# Shaping a nanobody against CheY from Desulfobacterales

The target was the chemotaxis protein CheY from Desulfobacterales, or possibly one domain of it: MKRILFVDDDKTAHPLLKAMFPDWQILSAYTGLEALEVLEKEYGLIVITDVHMPKMDGIKLLKAIREKHPMVQVIVLSATDQSQVLLEAYKAGANDFISKPFEREEVIEAINNTKRKIDRWEQAMGNLHEKKGKCW

The starting binder was a nanobody (VHH): QVQLQESGGGLVQAGGSLRLSCAASGSSIEDLVAGWYRQAPGKQREFVAISFQSRKGYAGSVKGRFTISRDNAKNTVYLQMNSLEPEDTAVYYCNVFKDEENYWGQGTQVTVSA

Modelled complex:
Amino acid sequence: MKRILFVDDDKTAHPLLKAMFPDWQILSAYTGLEALEVLEKEYGLIVITDVHMPKMDGIKLLKAIREKHPMVQVIVLSATDQSQVLLEAYKAGANDFISKPFEREEVIEAINNTKRKIDRWEQAMGNLHEKKGKCW
Amino acid sequence: QVQLQESGGGLVQAGGSLRLSCAASGSSIEDLVAGWYRQAPGKQREFVAISFQSRKGYAGSVKGRFTISRDNAKNTVYLQMNSLEPEDTAVYYCNVFKDEENYWGQGTQVTVSA
Repeated sequence: MKRILFVDDDKTAHPLLKAMFPDWQILSAYTGLEALEVLEKEYGLIVITDVHMPKMDGIKLLKAIREKHPMVQVIVLSATDQSQVLLEAYKAGANDFISKPFEREEVIEAINNTKRKIDRWEQAMGNLHEKKGKCW
Repeated sequence: QVQLQESGGGLVQAGGSLRLSCAASGSSIEDLVAGWYRQAPGKQREFVAISFQSRKGYAGSVKGRFTISRDNAKNTVYLQMNSLEPEDTAVYYCNVFKDEENYWGQGTQVTVSA
């Protein structure tokens, strides 16, 4: 069961993503500030955020997440012709990116790559002795 | 409350074509996300195609062979399946997303023989 926070001011993108993944729990935020409010109340979310949003863009959101919720994984939506924005997201600690317009397979790939990396770190740190169901 | 009824499935030889239909009732689907999924025996249900307004998306395994379309006047979604292969054999389900819920049809069987 994947738990996703999808952050995009384009209201048409939300029902599209939810319909692409009917077996996932996808929470919606339409601004970076809304996304931060959700993260205060919800756990176990992977964040997928658009870069270009009014007031708090996706890069500012990413930086705020790194300060307040450093373990939350963040995947950035970026247009392919915005290499400077993508570099800025990389420097700010984005876990992966998805090209717009997004396709189902690309979303799956980014999520799986993100989880594989975290699983490797968890195994390397020897966290197998902890009861994970009680920590979330 | 959307009710969906698939039709158009059947037995076809490899290389053949079928057109699936999904008639919706209880609500207009014009402004809704609609799609097709399939489930082969012993496998998990997998994504096939999705349509929303002018946007369309396809699973990589069916790109170039399958086409999703709509007729809003008939409140119906279609899946044109060309160049069918035995690996396309499955029950095909129509799906519509409305009011934060997914609605599913009962499915139509597609069988592709070698």

The site of interest on CheY centred on a helical stretch carrying Thr12, Pro15, Leu16, Lys18, Ala19 and Met20. It continued into a loop with Phe21, Pro22 and Asp23, and took in loop residues Phe102 and Glu103 and the helical Arg104. Numbering is sequential along each chain and follows no antibody scheme.

All structures and outcomes here were computed predictions, and none was tested at the bench. Each trial altered the best design so far, called the working design. At first this was the starting nanobody, which could not be placed on CheY with confidence.

## Trial 1: Y58H

Y58H, in CDR2, underperformed the starting design in silico. Histidine offered a smaller, more polar ring than tyrosine, but neither version docked reliably, so no contact could account for the difference. Tyr58 stayed.

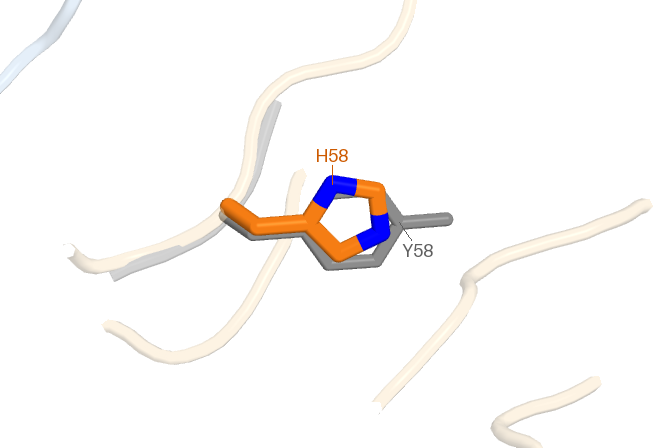
Y58H is shown with the old side chain gray and the new one orange; target residues, blue in the close-ups, are too distant to be drawn here. Here and below, any dashes link polar atoms that lie close in one sampled model; a bond that most other predictions lack is treated as absent in the text.

## Trial 2: R55L

The CDR2 substitution R55L also underperformed and was dropped. It exchanged a long, positively charged side chain for a branched hydrocarbon. The binder's placement was uncertain before and after, which left the cause open.

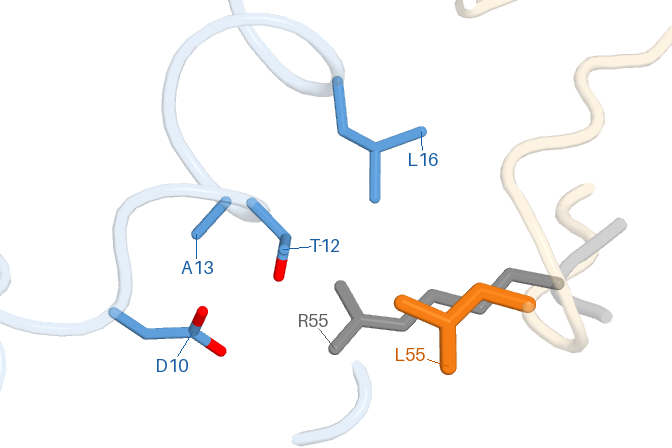
R55L is shown with target Asp10, Thr12, Ala13 and Leu16.

## Trial 3: R55G

With R55G at the same position, the nanobody again underperformed in silico. Glycine removed the side chain and would be expected to loosen the backbone. No convincing complex emerged, and Arg55 was retained.

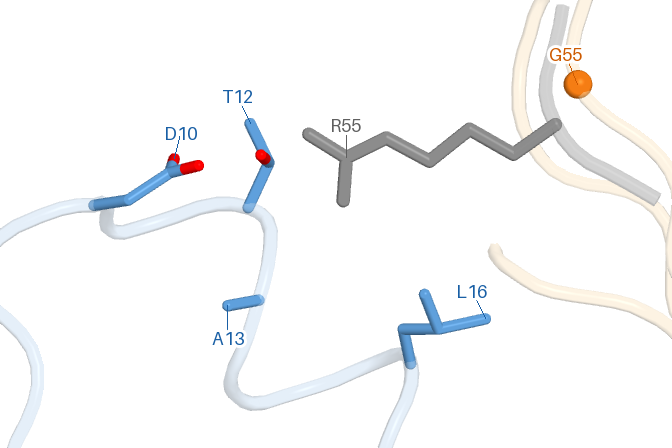
R55G appears beside target Asp10, Thr12, Ala13 and Leu16.

## Trial 4: E100S

In CDR3, E100S underperformed the working design. A short hydroxyl side chain replaced a negatively charged one. The charge may have mattered, but neither model was reliable enough to identify a partner for it. Glu100 stayed.

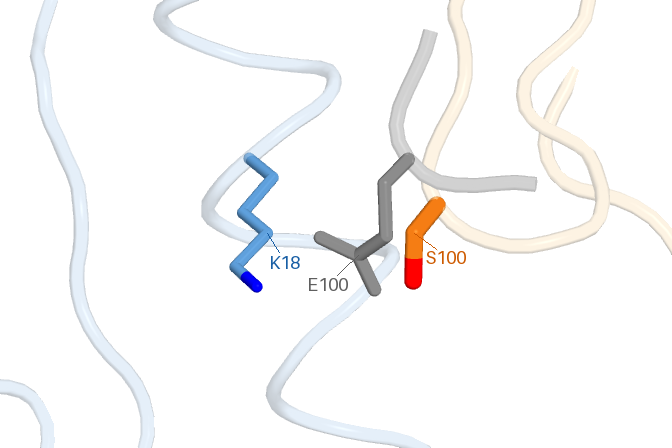
E100S is shown with target Lys18.

## Trial 5: A59F

A59F, in CDR2, underperformed and was set aside. Replacing a methyl group with a bulky aromatic side chain added hydrophobic surface, yet the nanobody still found no definite position on CheY.

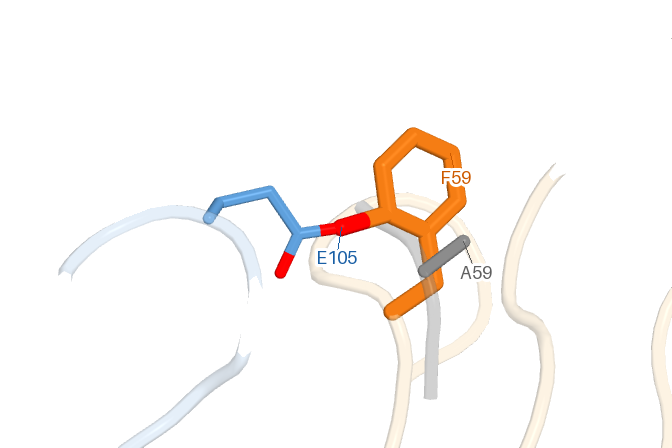
A59F is drawn alongside target Glu105.

## Trial 6: N102D

The variant carrying N102D in CDR3 underperformed in silico, so the binder kept Asn102. Aspartate preserved the shape of asparagine while adding a negative charge and removing a hydrogen-bond donor. With the docking unresolved, those effects could not be told apart.

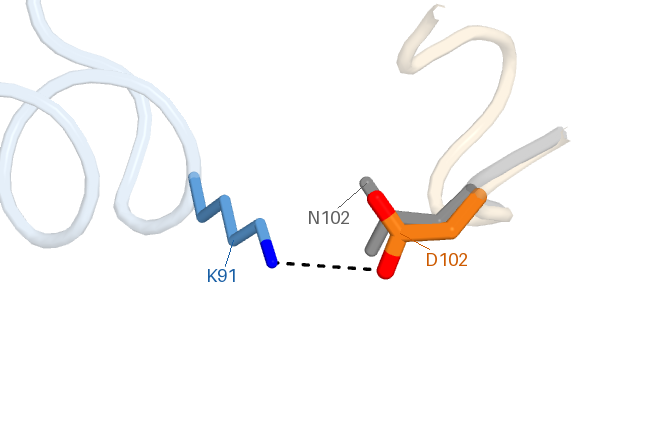
N102D is shown near target Lys91, with the old binder laid onto the new pose.

## Trial 7: I50V

Shortening a CDR2 side chain through I50V produced a design that underperformed. Valine kept the branched, nonpolar character with one carbon fewer, but there was no trustworthy interface in which to judge the loss. Ile50 remained.

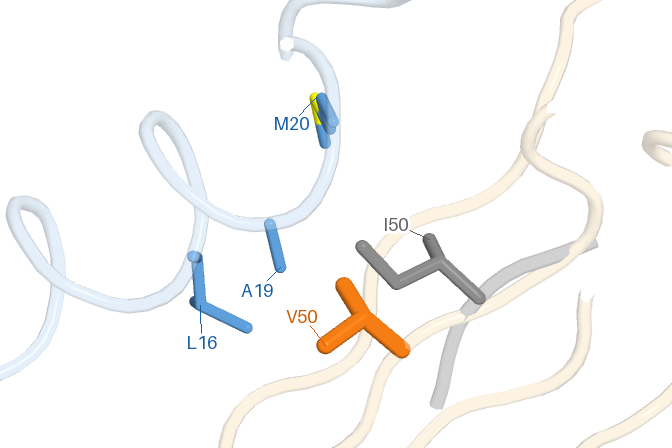
I50V is shown with target Leu16, Ala19 and Met20.

## Trial 8: F97M

F97M, in CDR3, underperformed as well and was discarded. A flat, rigid ring gave way to a flexible thioether chain. Both versions were poorly placed, and the result had no clear structural explanation.

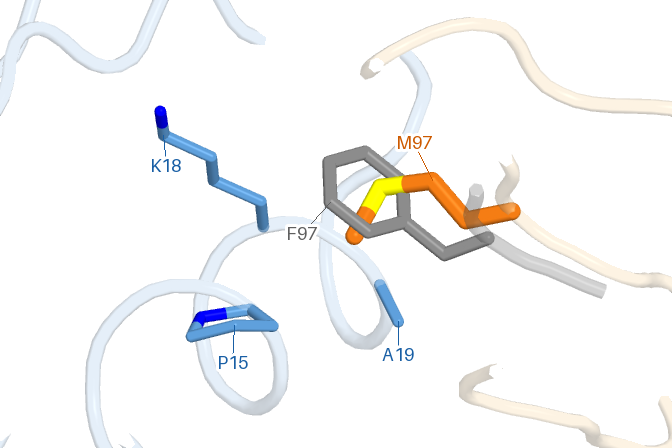
F97M appears with target Pro15, Lys18 and Ala19.

## Trial 9: V33A

The CDR1 substitution V33A underperformed in silico. Trimming valine to a methyl group reduced the surface available for packing, although the binding mode remained too doubtful to show a lost contact. The working design was still the starting sequence.

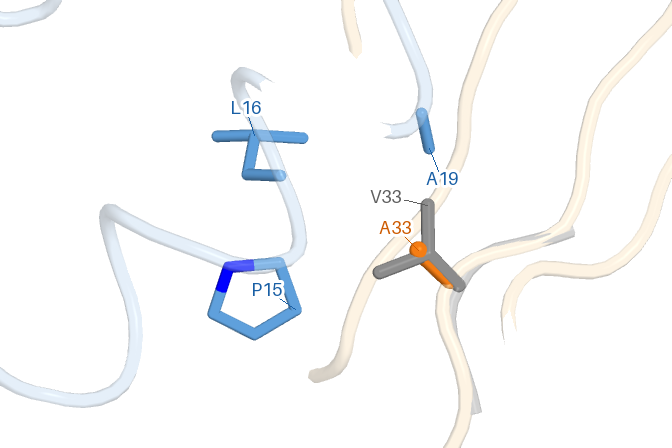
V33A is shown with target Pro15, Leu16 and Ala19.

## Trial 10: Q53Y

Q53Y, in CDR2, outperformed the starting nanobody in silico and became the working design. The complex was now defined well enough to read contacts, yet Tyr53 itself made no consistent contact with CheY. The ring may have influenced the shape of its loop, but the contacts did not explain the gain.

Elsewhere in this model, binder Val33 lay against target Pro15, Leu16 and Ala19, while binder Ile50 touched target Leu16 and binder Phe52 touched target Pro15. The nanobody thus covered a largely nonpolar face of the helix.

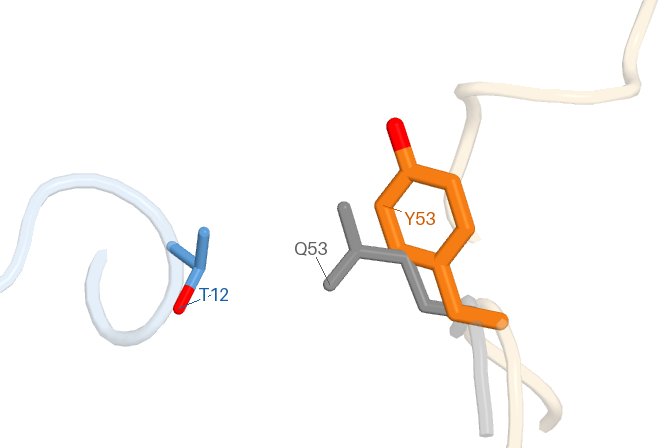
Q53Y is shown with target Thr12.

## Trial 11: N102H

Added to the Tyr53 design, N102H in CDR3 outperformed it and was carried forward. Binder Asn102 had simply rested against target Pro22. His102 kept that contact, packed against target Ala19 too, and formed a hydrogen bond to the backbone of target Lys18.

Near the end of a helix, backbone carbonyls often lack their usual partners, and an imidazole can donate to one while laying its ring against small nonpolar neighbours. That probably suited this spot, and it would fit the earlier result with aspartate, which had neither a ring nor a side-chain donor. The gain came even though binder Ile50 lost its contact with target Leu16, and binder Phe52 its contact with target Pro15.

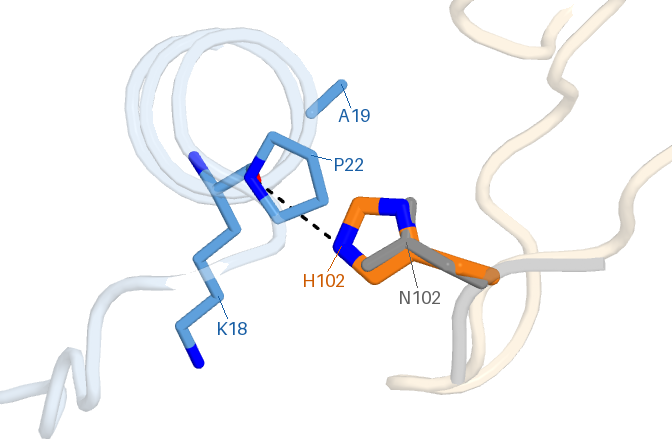
N102H is drawn with target Lys18, Ala19 and Pro22.

## Trial 12: V33Y

V33Y, in CDR1, underperformed the working design by a wide margin in silico. Val33 had been seated against target Pro15, Leu16 and Ala19, whereas with tyrosine the nanobody could no longer be placed reliably. The likely reason was steric, since a helix lying this close to CDR1 would leave little room for a phenol ring. The substitution was rejected.

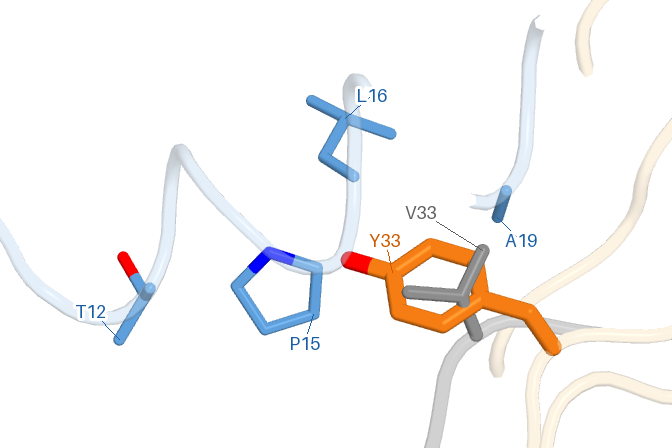
V33Y is shown with target Thr12, Pro15, Leu16 and Ala19.

## Trial 13: V33P

At the same position, V33P outperformed the working design and joined Tyr53 and His102. Pro33 held on to target Pro15 and Ala19 but gave up valine's contact with Leu16. Meanwhile binder Phe52 regained its packing against target Pro15.

Proline's compact ring plausibly fitted the helix closely and let Phe52 settle beside it, and its restricted backbone may have steadied CDR1. Small size alone seemed insufficient, because alanine had underperformed valine, albeit in the poorly docked starting design.

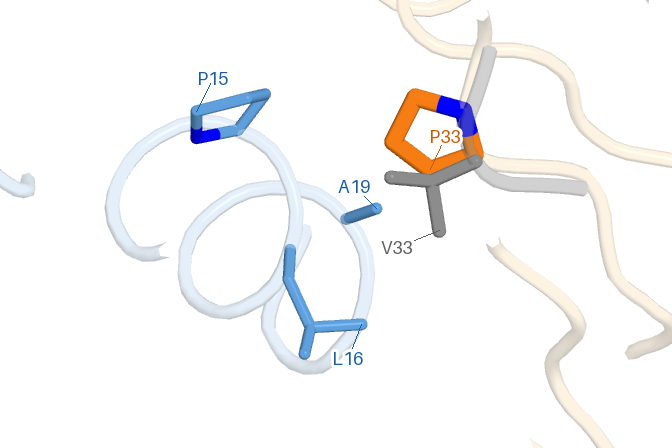
V33P appears with target Pro15, Leu16 and Ala19.

## Trial 14: R55L

R55L, now made in the CDR2 of the Pro33 design, underperformed in silico as it had in trial 2. Binder Arg55 had been hydrogen bonded to the backbone of target Phe102. Leucine lost that bond and leaned on target Leu16 instead.

The nonpolar contact apparently did not repay the loss of a long, polar side chain. This agreed with the earlier leucine and glycine results, although those could not be tied to a particular bond. Arg55 was kept.

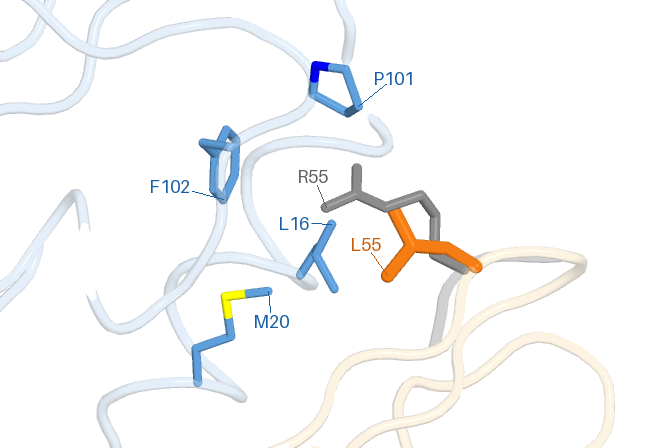
R55L is shown with target Leu16, Met20, Pro101 and Phe102.

## Trial 15: P33F

The CDR1 variant P33F underperformed heavily, and Pro33 stayed. Proline had packed against target Pro15 and Ala19, but phenylalanine left the nanobody without a credible docking position. Because phenylalanine lacks tyrosine's hydroxyl and fared similarly, aromatic bulk was the most likely problem in both cases.

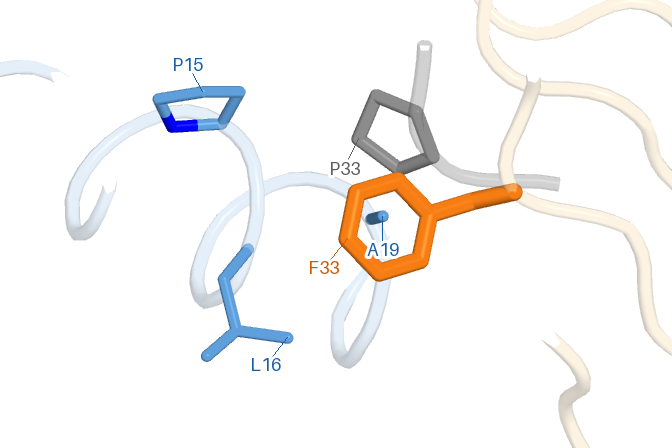
P33F is drawn with target Pro15, Leu16 and Ala19.

## Trial 16: F52L

F52L, in CDR2, underperformed the working design in silico and was not retained. The Phe52 ring had spanned target Thr12, Pro15 and Leu16, whereas leucine reached only Leu16. Hydrophobicity alone therefore seemed inadequate here. A broad, flat side chain could bridge neighbouring turns of the helix in a way that the smaller, branched one did not.

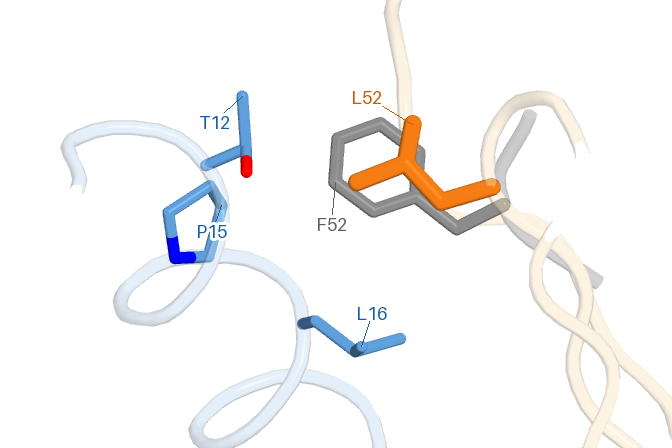
F52L is shown with target Thr12, Pro15 and Leu16.

## Trial 17: G57Q and Y58L

G57Q and Y58L, made together in CDR2, outperformed the working design in silico, and both were kept. Gly57 had made no lasting contact with CheY. Gln57 packed against target Met20 and Glu103 and formed hydrogen bonds to the backbone of target Phe102 and Arg104. Next door, Tyr58 had only grazed target Glu105, and Leu58 had no persistent partner on the target.

Glutamine's amide can both donate and accept hydrogen bonds, which suits an exposed stretch of backbone. The new contacts made Gln57 a plausible contributor, but neither substitution was tried alone, so the gain could be assigned only to the pair.

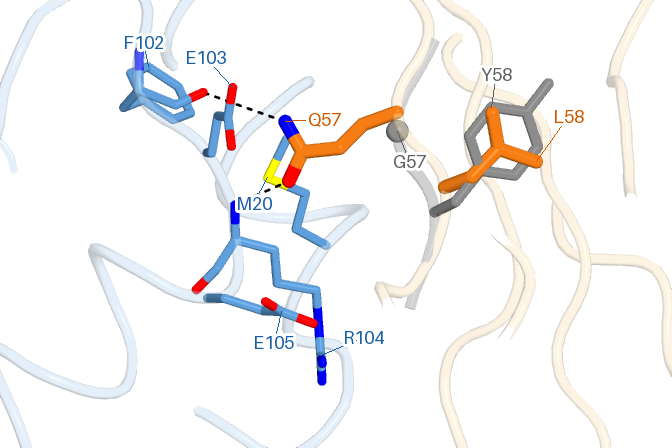
G57Q and Y58L are shown with target Met20, Phe102, Glu103, Arg104 and Glu105.

## The final design

The best design overall came from trial 17: QVQLQESGGGLVQAGGSLRLSCAASGSSIEDLPAGWYRQAPGKQREFVAISFYSRKQLAGSVKGRFTISRDNAKNTVYLQMNSLEPEDTAVYYCNVFKDEEHYWGQGTQVTVSA

It carried V33P, Q53Y, G57Q, Y58L and N102H. In silico it outperformed the starting nanobody by a large margin, and its interface was predicted with confidence.

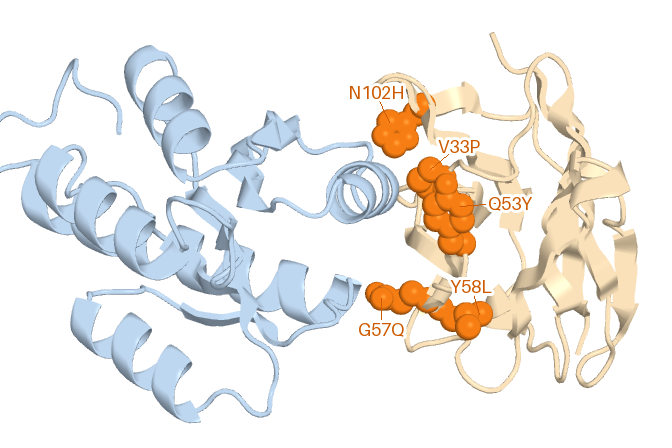
The whole final complex is shown with the target pale blue, the binder pale orange and the side chains that differ from the start as orange spheres.

## What this target wants from a binder

The predictions favored a close-fitting nonpolar cover for the CheY helix. Binder Pro33 sat on target Pro15 and Ala19, and binder Ile50 on target Ala19 and Met20. Aromatic rings completed the cover, with binder Phe52 across target Thr12, Pro15 and Leu16, and binder Phe97 against target Pro15, Lys18 and Ala19. Position 33 did best with a compact residue, and position 52 with a broad ring.

Around that patch, the favored design used polar side chains to reach the target's backbone and charges. Binder His102 bonded to the backbone of target Lys18, whose side chain formed a salt bridge with binder Glu100. Binder Gln57 engaged the backbone of target Phe102 and Arg104. In this final model binder Arg55 packed on target Leu16 and no longer made its earlier hydrogen bond, so its role appeared to depend on its neighbours.

The framework also took part, although no trial probed it. Binder Tyr37 hydrogen bonded to the backbone of target Ala19 and Met20 and, like binder Trp104, lay against target Pro22. Binder Arg45 formed a salt bridge with target Asp23, and binder Phe47 rested on target Arg104.

Above all, the predictions disfavored an aromatic residue at binder position 33. They also disfavored leucine at 52 or 55. On weaker evidence from the uncertainly docked starting design, they argued against trimming position 33 to alanine, shortening Ile50, or replacing Phe97 with methionine, Glu100 with serine or position 102 with aspartate.